The target is a bacterial acyl-CoA thioesterase from Pseudomonadota, a member of the class of enzymes that hydrolyse acyl-CoA thioesters.

Target sequence: MSFSLRLPVRFAHVDAAGIVFYPRYFEMLNAAVEDWFAARTGIGFAELHLERGLGVPTVKIDSQFVAPSRLGDMLTITITVERLGESSCALRYAIECNGEDRVRASAVLVCMNLDTGKSTPWPAAIRDRLAATDMIAIQSVA

The starting design is a three-helix minibinder of 91 residues: SNSLSNKTPEEYAKEMQDPEVFAKTMAGHAQVMAKYGVKYQKLLAEMYAELAKAAKNGGSEAEKKAIIEKYQKKIFALMQELGKEMSKVAD

Folding the sequences together gives this model.
């Protein structure tokens, strides 16, 4: 199951050397994760945090920076769920421009009870929506 | 579990049952980000110094471009180092 969005590299994203530096990439990926989560579950991070007392922190991240991105590049950011656990979600990230890799990354997200500071099982409704294998997307392809 | 991997995703989640482990992990991420932020700012300062020196010496557009390209490579290599260091947090 994958989710993608397109994002132009703007002037605010590039440094004086004319390339995107790592804080901007992590900001882009974090925003994409929020959008992915809302799209899959119907629950935005504000509701998750403020009304449900849950967080989804990244506890492991592995990134490979393949090629630089420059002002005016149109990036495609793709998120794929690689594995869903009882309290965890492993994601694979790809940032591409014109089909060429710019960043490859993977991460482990954990469902966290913000009141206790401890990991906790995904609520059943959320887990079921994250576990959905895009049966709708498979049907639309067929 | 995978013999080539230290931990599965759920093993990471199990460790986060301990708030001290979670805090150490988040602090580790923050420490790597801060370390590489300092190194990054140093590279930018060096690039500006080289550009200024070239400008004082009547540097051409080609010379300026070469300086910028040199620092693009250094910054990109720094990003790759950061990626490697981040992957070691929460081992």
């Amino acid at each position: 199951m994958s989710f993608s969005l397109r994002l132009p590299v703007r002037f605010a994203h590039v440094d004086a050397a004319g390339i995107v530096f790592y804080p901007r990439y992590f900001e882009m990926l974090n925003a994409a994760v929020e959008d992915w989560f809302a799209a899959r579950t119907g629950i935005g991070f504000a509701e998750l945090h403020l009304e449900r007392g849950l967080g989804v922190p990244t506890v492991k991240i592995d990134s490979q920076f393949v090629a630089p991105s420059r002002l005016g590049d149109m990036l495609t950011i793709t998120i794929t769920v690689e594995r869903l656990g009882e309290s965890s979600c492993a994601l694979r990230y790809a940032i591409e421009c014109n089909g060429e890799d710019r960043v490859r990354a993977s991460a482990v997200l954990v469902c966290m009870n913000l009141d206790t500071g401890k990991s906790t099982p995904w609520p059943a409704a959320i887990r079921d929506r994250l576990a959905a294998t895009d049966m709708i997307a498979i049907q639309s392809v067929a | 579990s995978n013999s080539l991997s230290n931990k599965t995703p759920e093993e990471y989640a199990k460790e986060m049952q301990d708030p001290e482990v979670f805090a150490k992990t988040m602090a580790g991420h923050a420490q790597v980000m801060a370390k590489y932020g300092v190194k990054y700012q140093k590279l930018l300062a060096e690039m500006y110094a080289e550009l200024a020196k070239a400008a004082k010496n009547g540097g051409s557009e080609a010379e300026k471009k070469a300086i910028i390209e040199k620092y693009q490579k250094k910054i990109f290599a720094l990003m790759q180092e950061l990626g490697k260091e981040m992957s070691k947090v929460a081992d």

The site on the target spans strands bearing V59, F65 and V108, an aromatic patch around F21, Y22 and F26, and loops carrying D15, R70 and S119. All structures and binding outcomes here come from computation, not measurement. Each step mutates the incumbent, meaning the best design so far, and is judged against it. Mutated positions always belong to the binder, and target residues are labelled as such.

## Step 1: Y40H

Y40, in the second helix, hydrogen bonds to target D15 and rests against target D15 and F21. In a word, the prediction for Y40H is better, and this mutant becomes the incumbent. Histidine keeps the same contacts, so they do not explain the gain. Its smaller polar ring may simply fit more easily beside the aspartate.

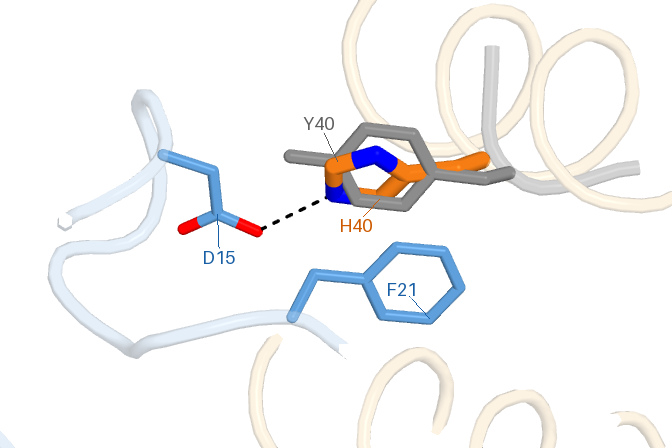
Y40H beside target D15 and F21, with the old side chain gray, the new one orange and target residues blue. The close-ups each come from a single predicted structure, whose polar contacts are dashed; some don't hold up in repeat predictions, and the text doesn't count them.

## Step 2: I75V

I75, in the third helix, lies against target I19 and F21. I75V is classified as neutral for predicted affinity, so the incumbent stays. Valine reaches both partners, which suggests that this hydrophobic contact can spare a carbon.

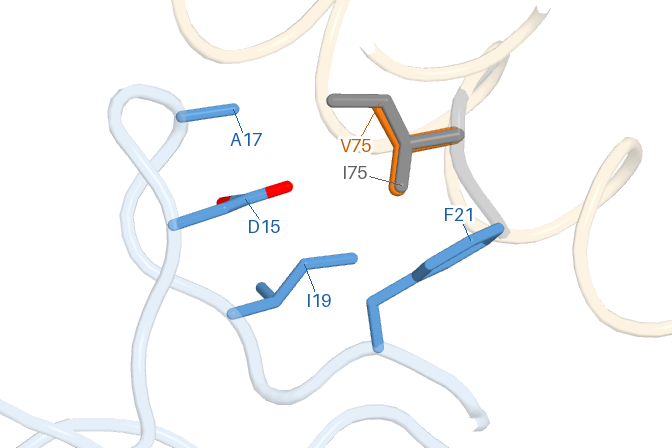
I75V with target A17, I19 and F21.

## Step 3: Q17K+H29F+K53E

Q17, in the first helix, hydrogen bonds to target S119 through both backbone and side chain. In the second helix, H29 touches target V59, while K53 has no lasting partner. Put simply, the mutant is predicted to stick just as before, and it is not kept. K17 retains only the backbone bond, F29 adds target I61, and E53 stays clear. Small gains and losses may cancel.

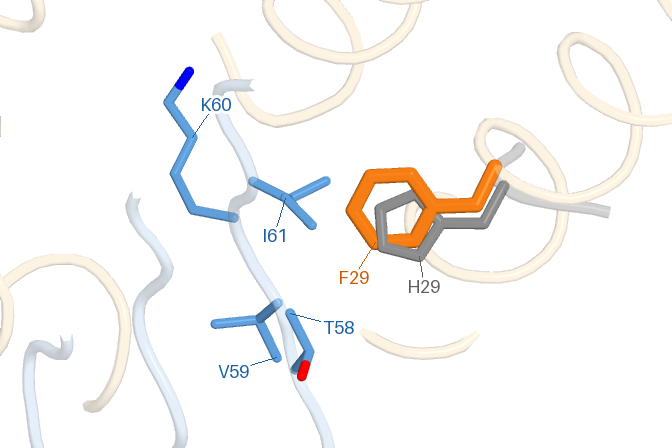
H29F with target V59, K60 and I61.

## Step 4: Q17S+Q72Y+F76L

Q17 bonds to target S119. In the third helix, Q72 bonds to target R70 and the backbone of target A17, while F76 covers target F65 through P68. The prediction, summed up, is far worse. S17 keeps only its backbone bond, Y72 holds target R70 but loses A17, and L76 gives up target A67 and P68. Unmutated binder residues lose contacts too. Lost glutamine bonds may contribute, but no mutation is isolated.

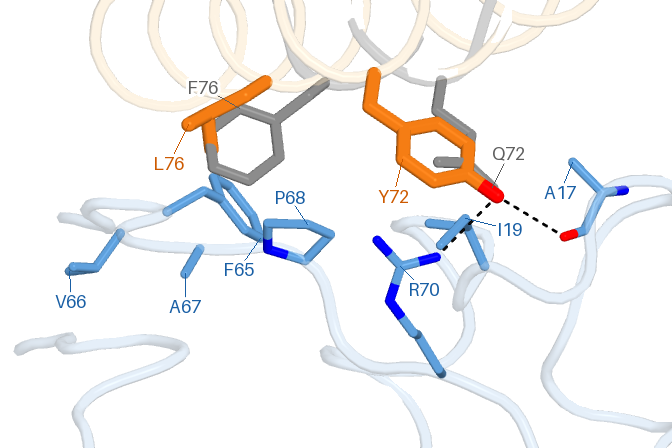
F76L and Q72Y with target A17, I19, F65, P68 and R70.

## Step 5: P19L+M33V+H40W

All three sit in the second helix. P19 touches target G117 and K118, M33 nestles against target Y22, P23 and F26, and H40 bonds to target D15. The predicted classification is strongly affinity-reducing. L19 loses target K118, and V33 keeps only a backbone bond to target Y22. W40 still bonds to target D15 and adds Y22. Plausibly valine is too short for the aromatic patch, or tryptophan too bulky.

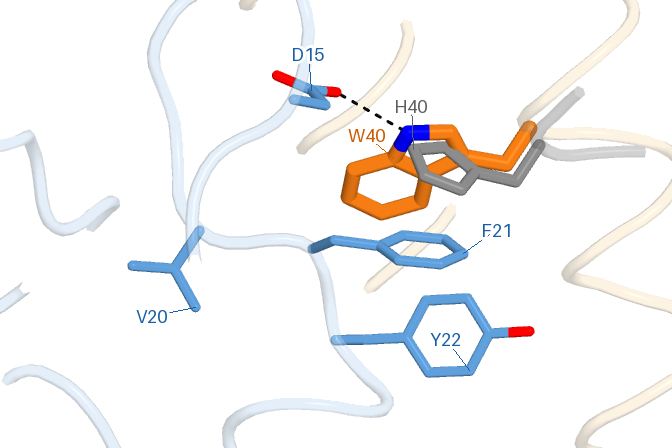
H40W with target D15, F21 and Y22.

## Step 6: H29F

This step isolates a mutation from step 3, at the histidine touching target V59. Simply put, H29F leaves predicted binding about where it was, and the incumbent stands. Phenylalanine again reaches target I61 as well, but extra hydrophobic contact here seems to buy little.

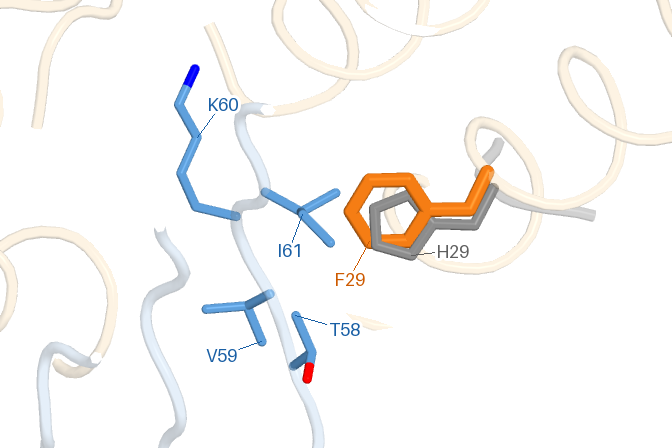
H29F beside target T58 through I61.

## Step 7: K14E+Y48K+F76L

K14, in the first helix, has no stable target contact. Y48, in the second, touches target A16, and F76 covers target F65 through P68. The one-word prediction is better, and all three mutations join Y40H in the incumbent.

Neither E14 nor K48 holds a target contact, L76 touches target F65, V66 and A67, and Q72 no longer leans on target A17. These contacts do not account for the gain, and no single mutation can take credit. Still, F76L alone is unlikely to explain step 4.

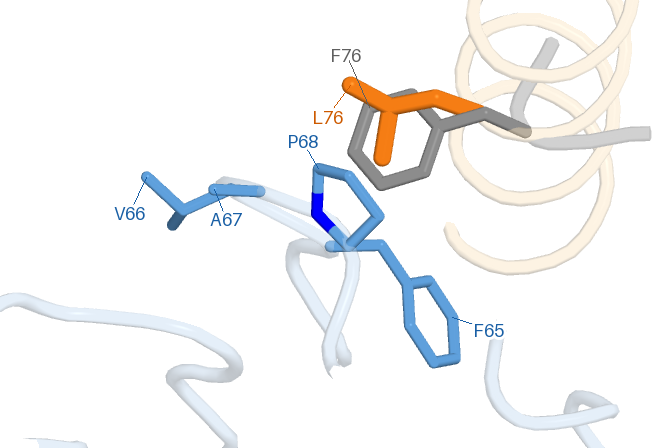
F76L with target F65, V66, A67 and P68.

## Step 8: P9M+Q17L+H40F

P9, in the first helix, sits against target R83, A90 and V108. Q17 bonds to target S119, and H40 to target D15. This mutant falls in the strongly affinity-reducing class, by prediction. M9 and L17 both spread over more of the target, but L17 loses the bonds to target S119, and F40 cannot bond to target D15. Added hydrophobic surface may be a poor substitute for these polar partners.

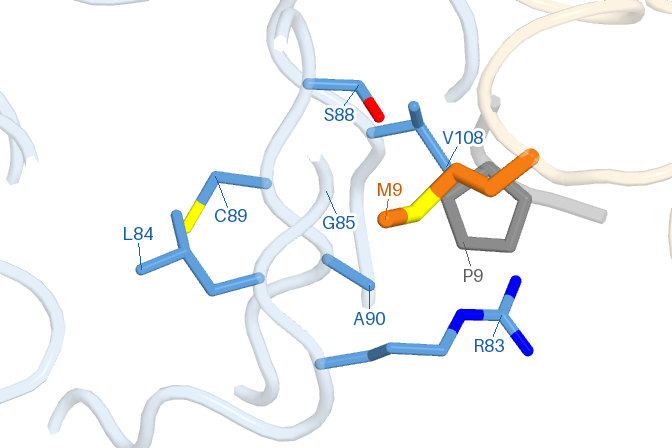
P9M with target R83, L84, S88, A90 and V108.

## Step 9: P9I+I68M+S87Q

P9 meets target R83, A90 and V108. In the third helix, I68 only grazes target A17, while S87 touches target D62 and bonds through its backbone to target K60. In plain terms, the expected grip is unchanged, so nothing carries forward. I9 trades target A90 for L84 and S88, M68 settles against target A17, and Q87 keeps serine's contacts. E10 loses target E86, which may offset any gain.

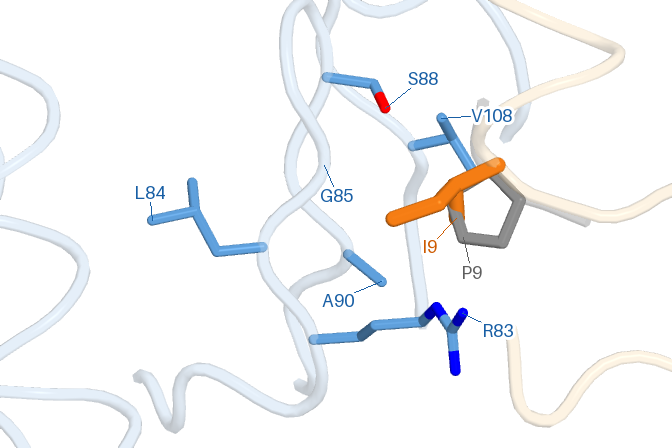
P9I with target R83, L84, S88 and V108.

## Step 10: E10Q

E10, in the first helix, hydrogen bonds along target E86, S87 and S88, placing its negative charge near that of target E86. Neutral is the word for this prediction, and E10 stays. Glutamine removes the like-charge pairing and still bonds to that stretch, so the repulsion probably costs little.

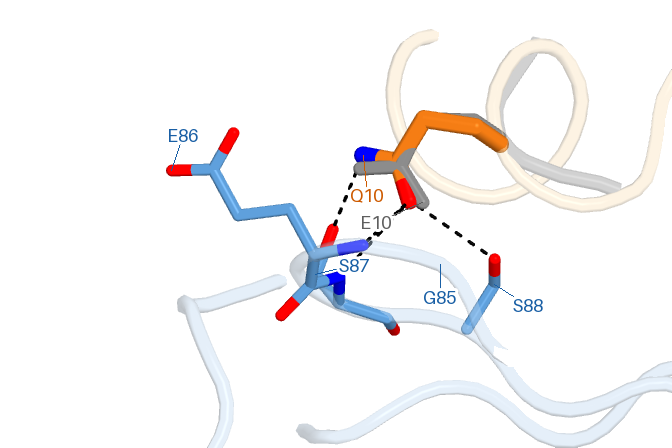
E10Q with target G85 through S88.

## Step 11: L82M

L82, in the third helix, lies against target Y22, F26 and F65. The computed classification is affinity-neutral, and the incumbent is unchanged. Methionine meets the same rings, suggesting that either medium-sized hydrophobic side chain serves.

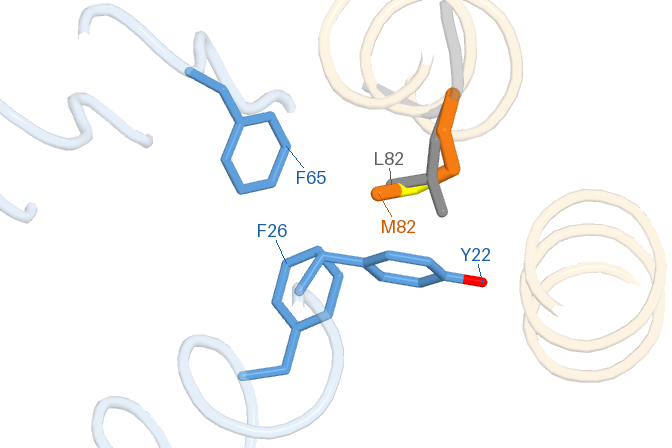
L82M with target Y22, F26 and F65.

## Step 12: Q80K

Q80, in the third helix, touches target F65 and hydrogen bonds to its backbone. Put simply, Q80K is predicted to hold on about as tightly, and it is set aside. Lysine keeps the touch without the bond, so that bond appears dispensable.

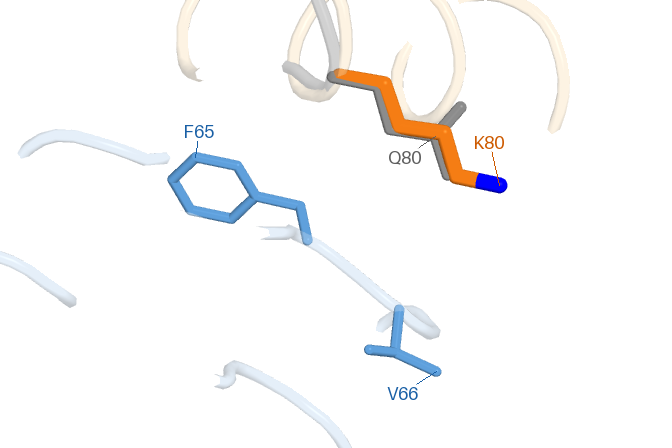
Q80K with target F65 and V66.

## Step 13: A13F+M26A+Q72F

A13, in the first helix, tucks against target S87 and V110, its backbone bonding to target S119. M26, in the second, touches target V59, and Q72 bonds to target A17 and R70. In brief, the prediction is far worse. F13 exchanges its partners for target V59, while A26 and F72 lose steady contact. Shifted contacts at P9 and E10 suggest that the large ring displaces the first helix, though the other losses could matter as much.

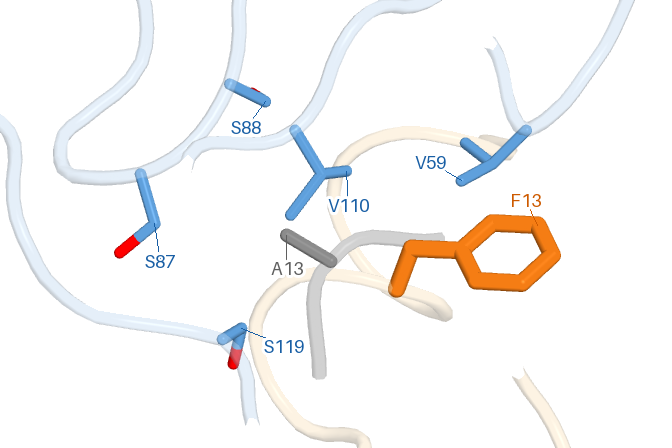
A13F with target V59, S87, V110 and S119.

## Step 14: L4F+E10A+L44I

L4, in the opening loop, brushes target D62. E10 bonds along target E86 through S88, and L44, in the second helix, touches target D15 and A16. The mutant is classed as neutral in predicted affinity and is not adopted. F4 has no steady partner, I44 keeps leucine's, and A10 merely skims target S88. The hydrogen bonds of E10 thus seem less important than they look.

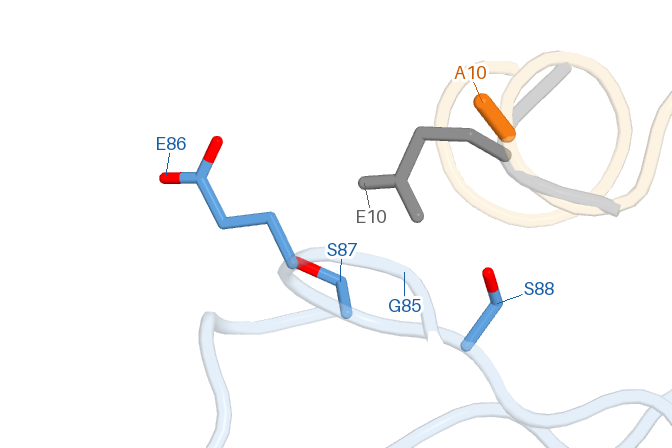
E10A with target G85, E86, S87 and S88.

## Step 15: S5T+M16Y+S87W

S5, in the opening loop, grazes target K60. M16, in the first helix, touches target V59 and V110 and shares a backbone bond with target S119. Binder S87 meets target K60 and D62. Simply put, the mutant is expected to stick less tightly. T5 and W87 keep the old contacts, while Y16 loses target V110. A rigid ring may fit there less well than methionine, though the bulk of W87 could also contribute.

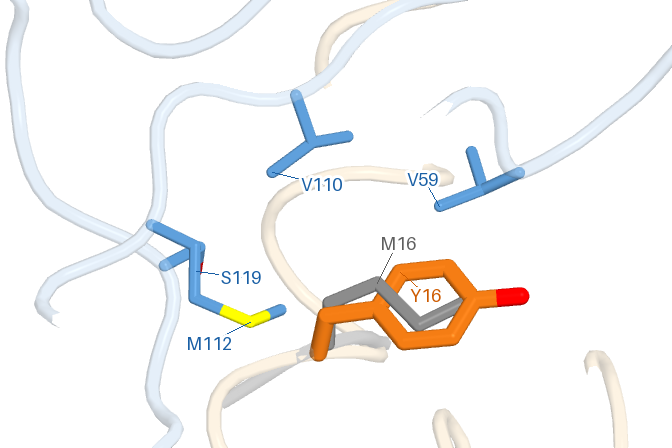
M16Y with target V59, V110, M112 and S119.

## Step 16: P9D+Y12L+L44I

P9 touches target R83, A90 and V108, its helix neighbour Y12 touches target K60 and V108, and L44 meets target D15 and A16. Summed up in a word, the prediction is neutral, so the incumbent remains. L12 and I44 keep their partners. D9 forms a salt bridge with target R83 but loses A90, perhaps an even trade.

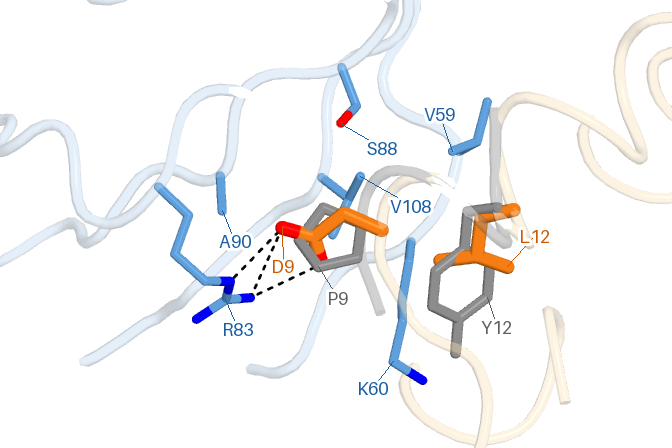
P9D and Y12L with target K60, R83, A90 and V108.

## Step 17: H29N

H29 rests against target V59. The predicted classification for H29N is affinity-neutral, and it is not kept. Asparagine makes no steady contact, and binder T25 and M26 also lose target V59. With H29F neutral too, this part of the second helix probably contributes little.

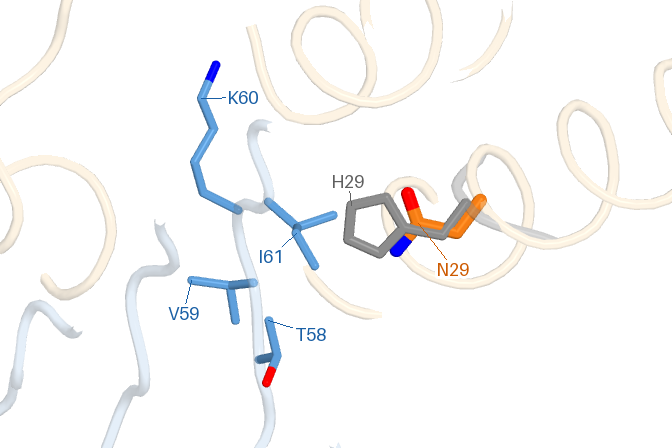
H29N with target T58, V59, K60 and I61.

## The resulting design

The best design is the incumbent from step 7, carrying K14E+Y40H+Y48K+F76L. It is predicted to bind far better than the start, with a confidently modelled interface.

Final sequence: SNSLSNKTPEEYAEEMQDPEVFAKTMAGHAQVMAKYGVKHQKLLAEMKAELAKAAKNGGSEAEKKAIIEKYQKKILALMQELGKEMSKVAD

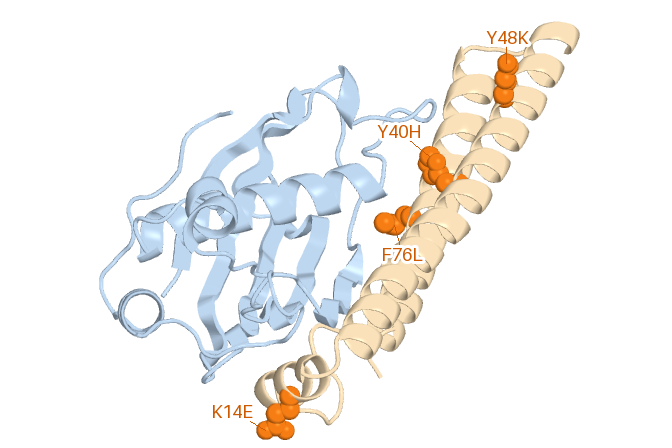
The whole final complex, with the target pale blue, the binder pale orange and side chains that differ from the start as orange spheres.

## What this target wants

The predictions favor a compact polar ring at binder position 40, beside target D15 and F21. Histidine there is the only gain traced to one mutation. They also favor the combination of E14, K48 and L76.

Medium-sized hydrophobic side chains carry much of the modelled interface. Binder M33, M79 and L82 meet the aromatic patch around target Y22, I75 and L76 meet target I19 and F65, and M16 meets target V59 and V110. A small A13 and a polar Q17 accompany the bonds to target S119, while Q72 links target A17 and R70. Binder positions 10, 29 and 80 appear tolerant, and conservative swaps pass at 75 and 82.

The predictions argue against aromatics at binder positions 13, 16 and 72, phenylalanine or tryptophan at 40, shortening M33, and serine or leucine at 17. Each warning comes from combined mutations, so it remains tentative. Throughout, added contacts are no guarantee of tighter predicted binding.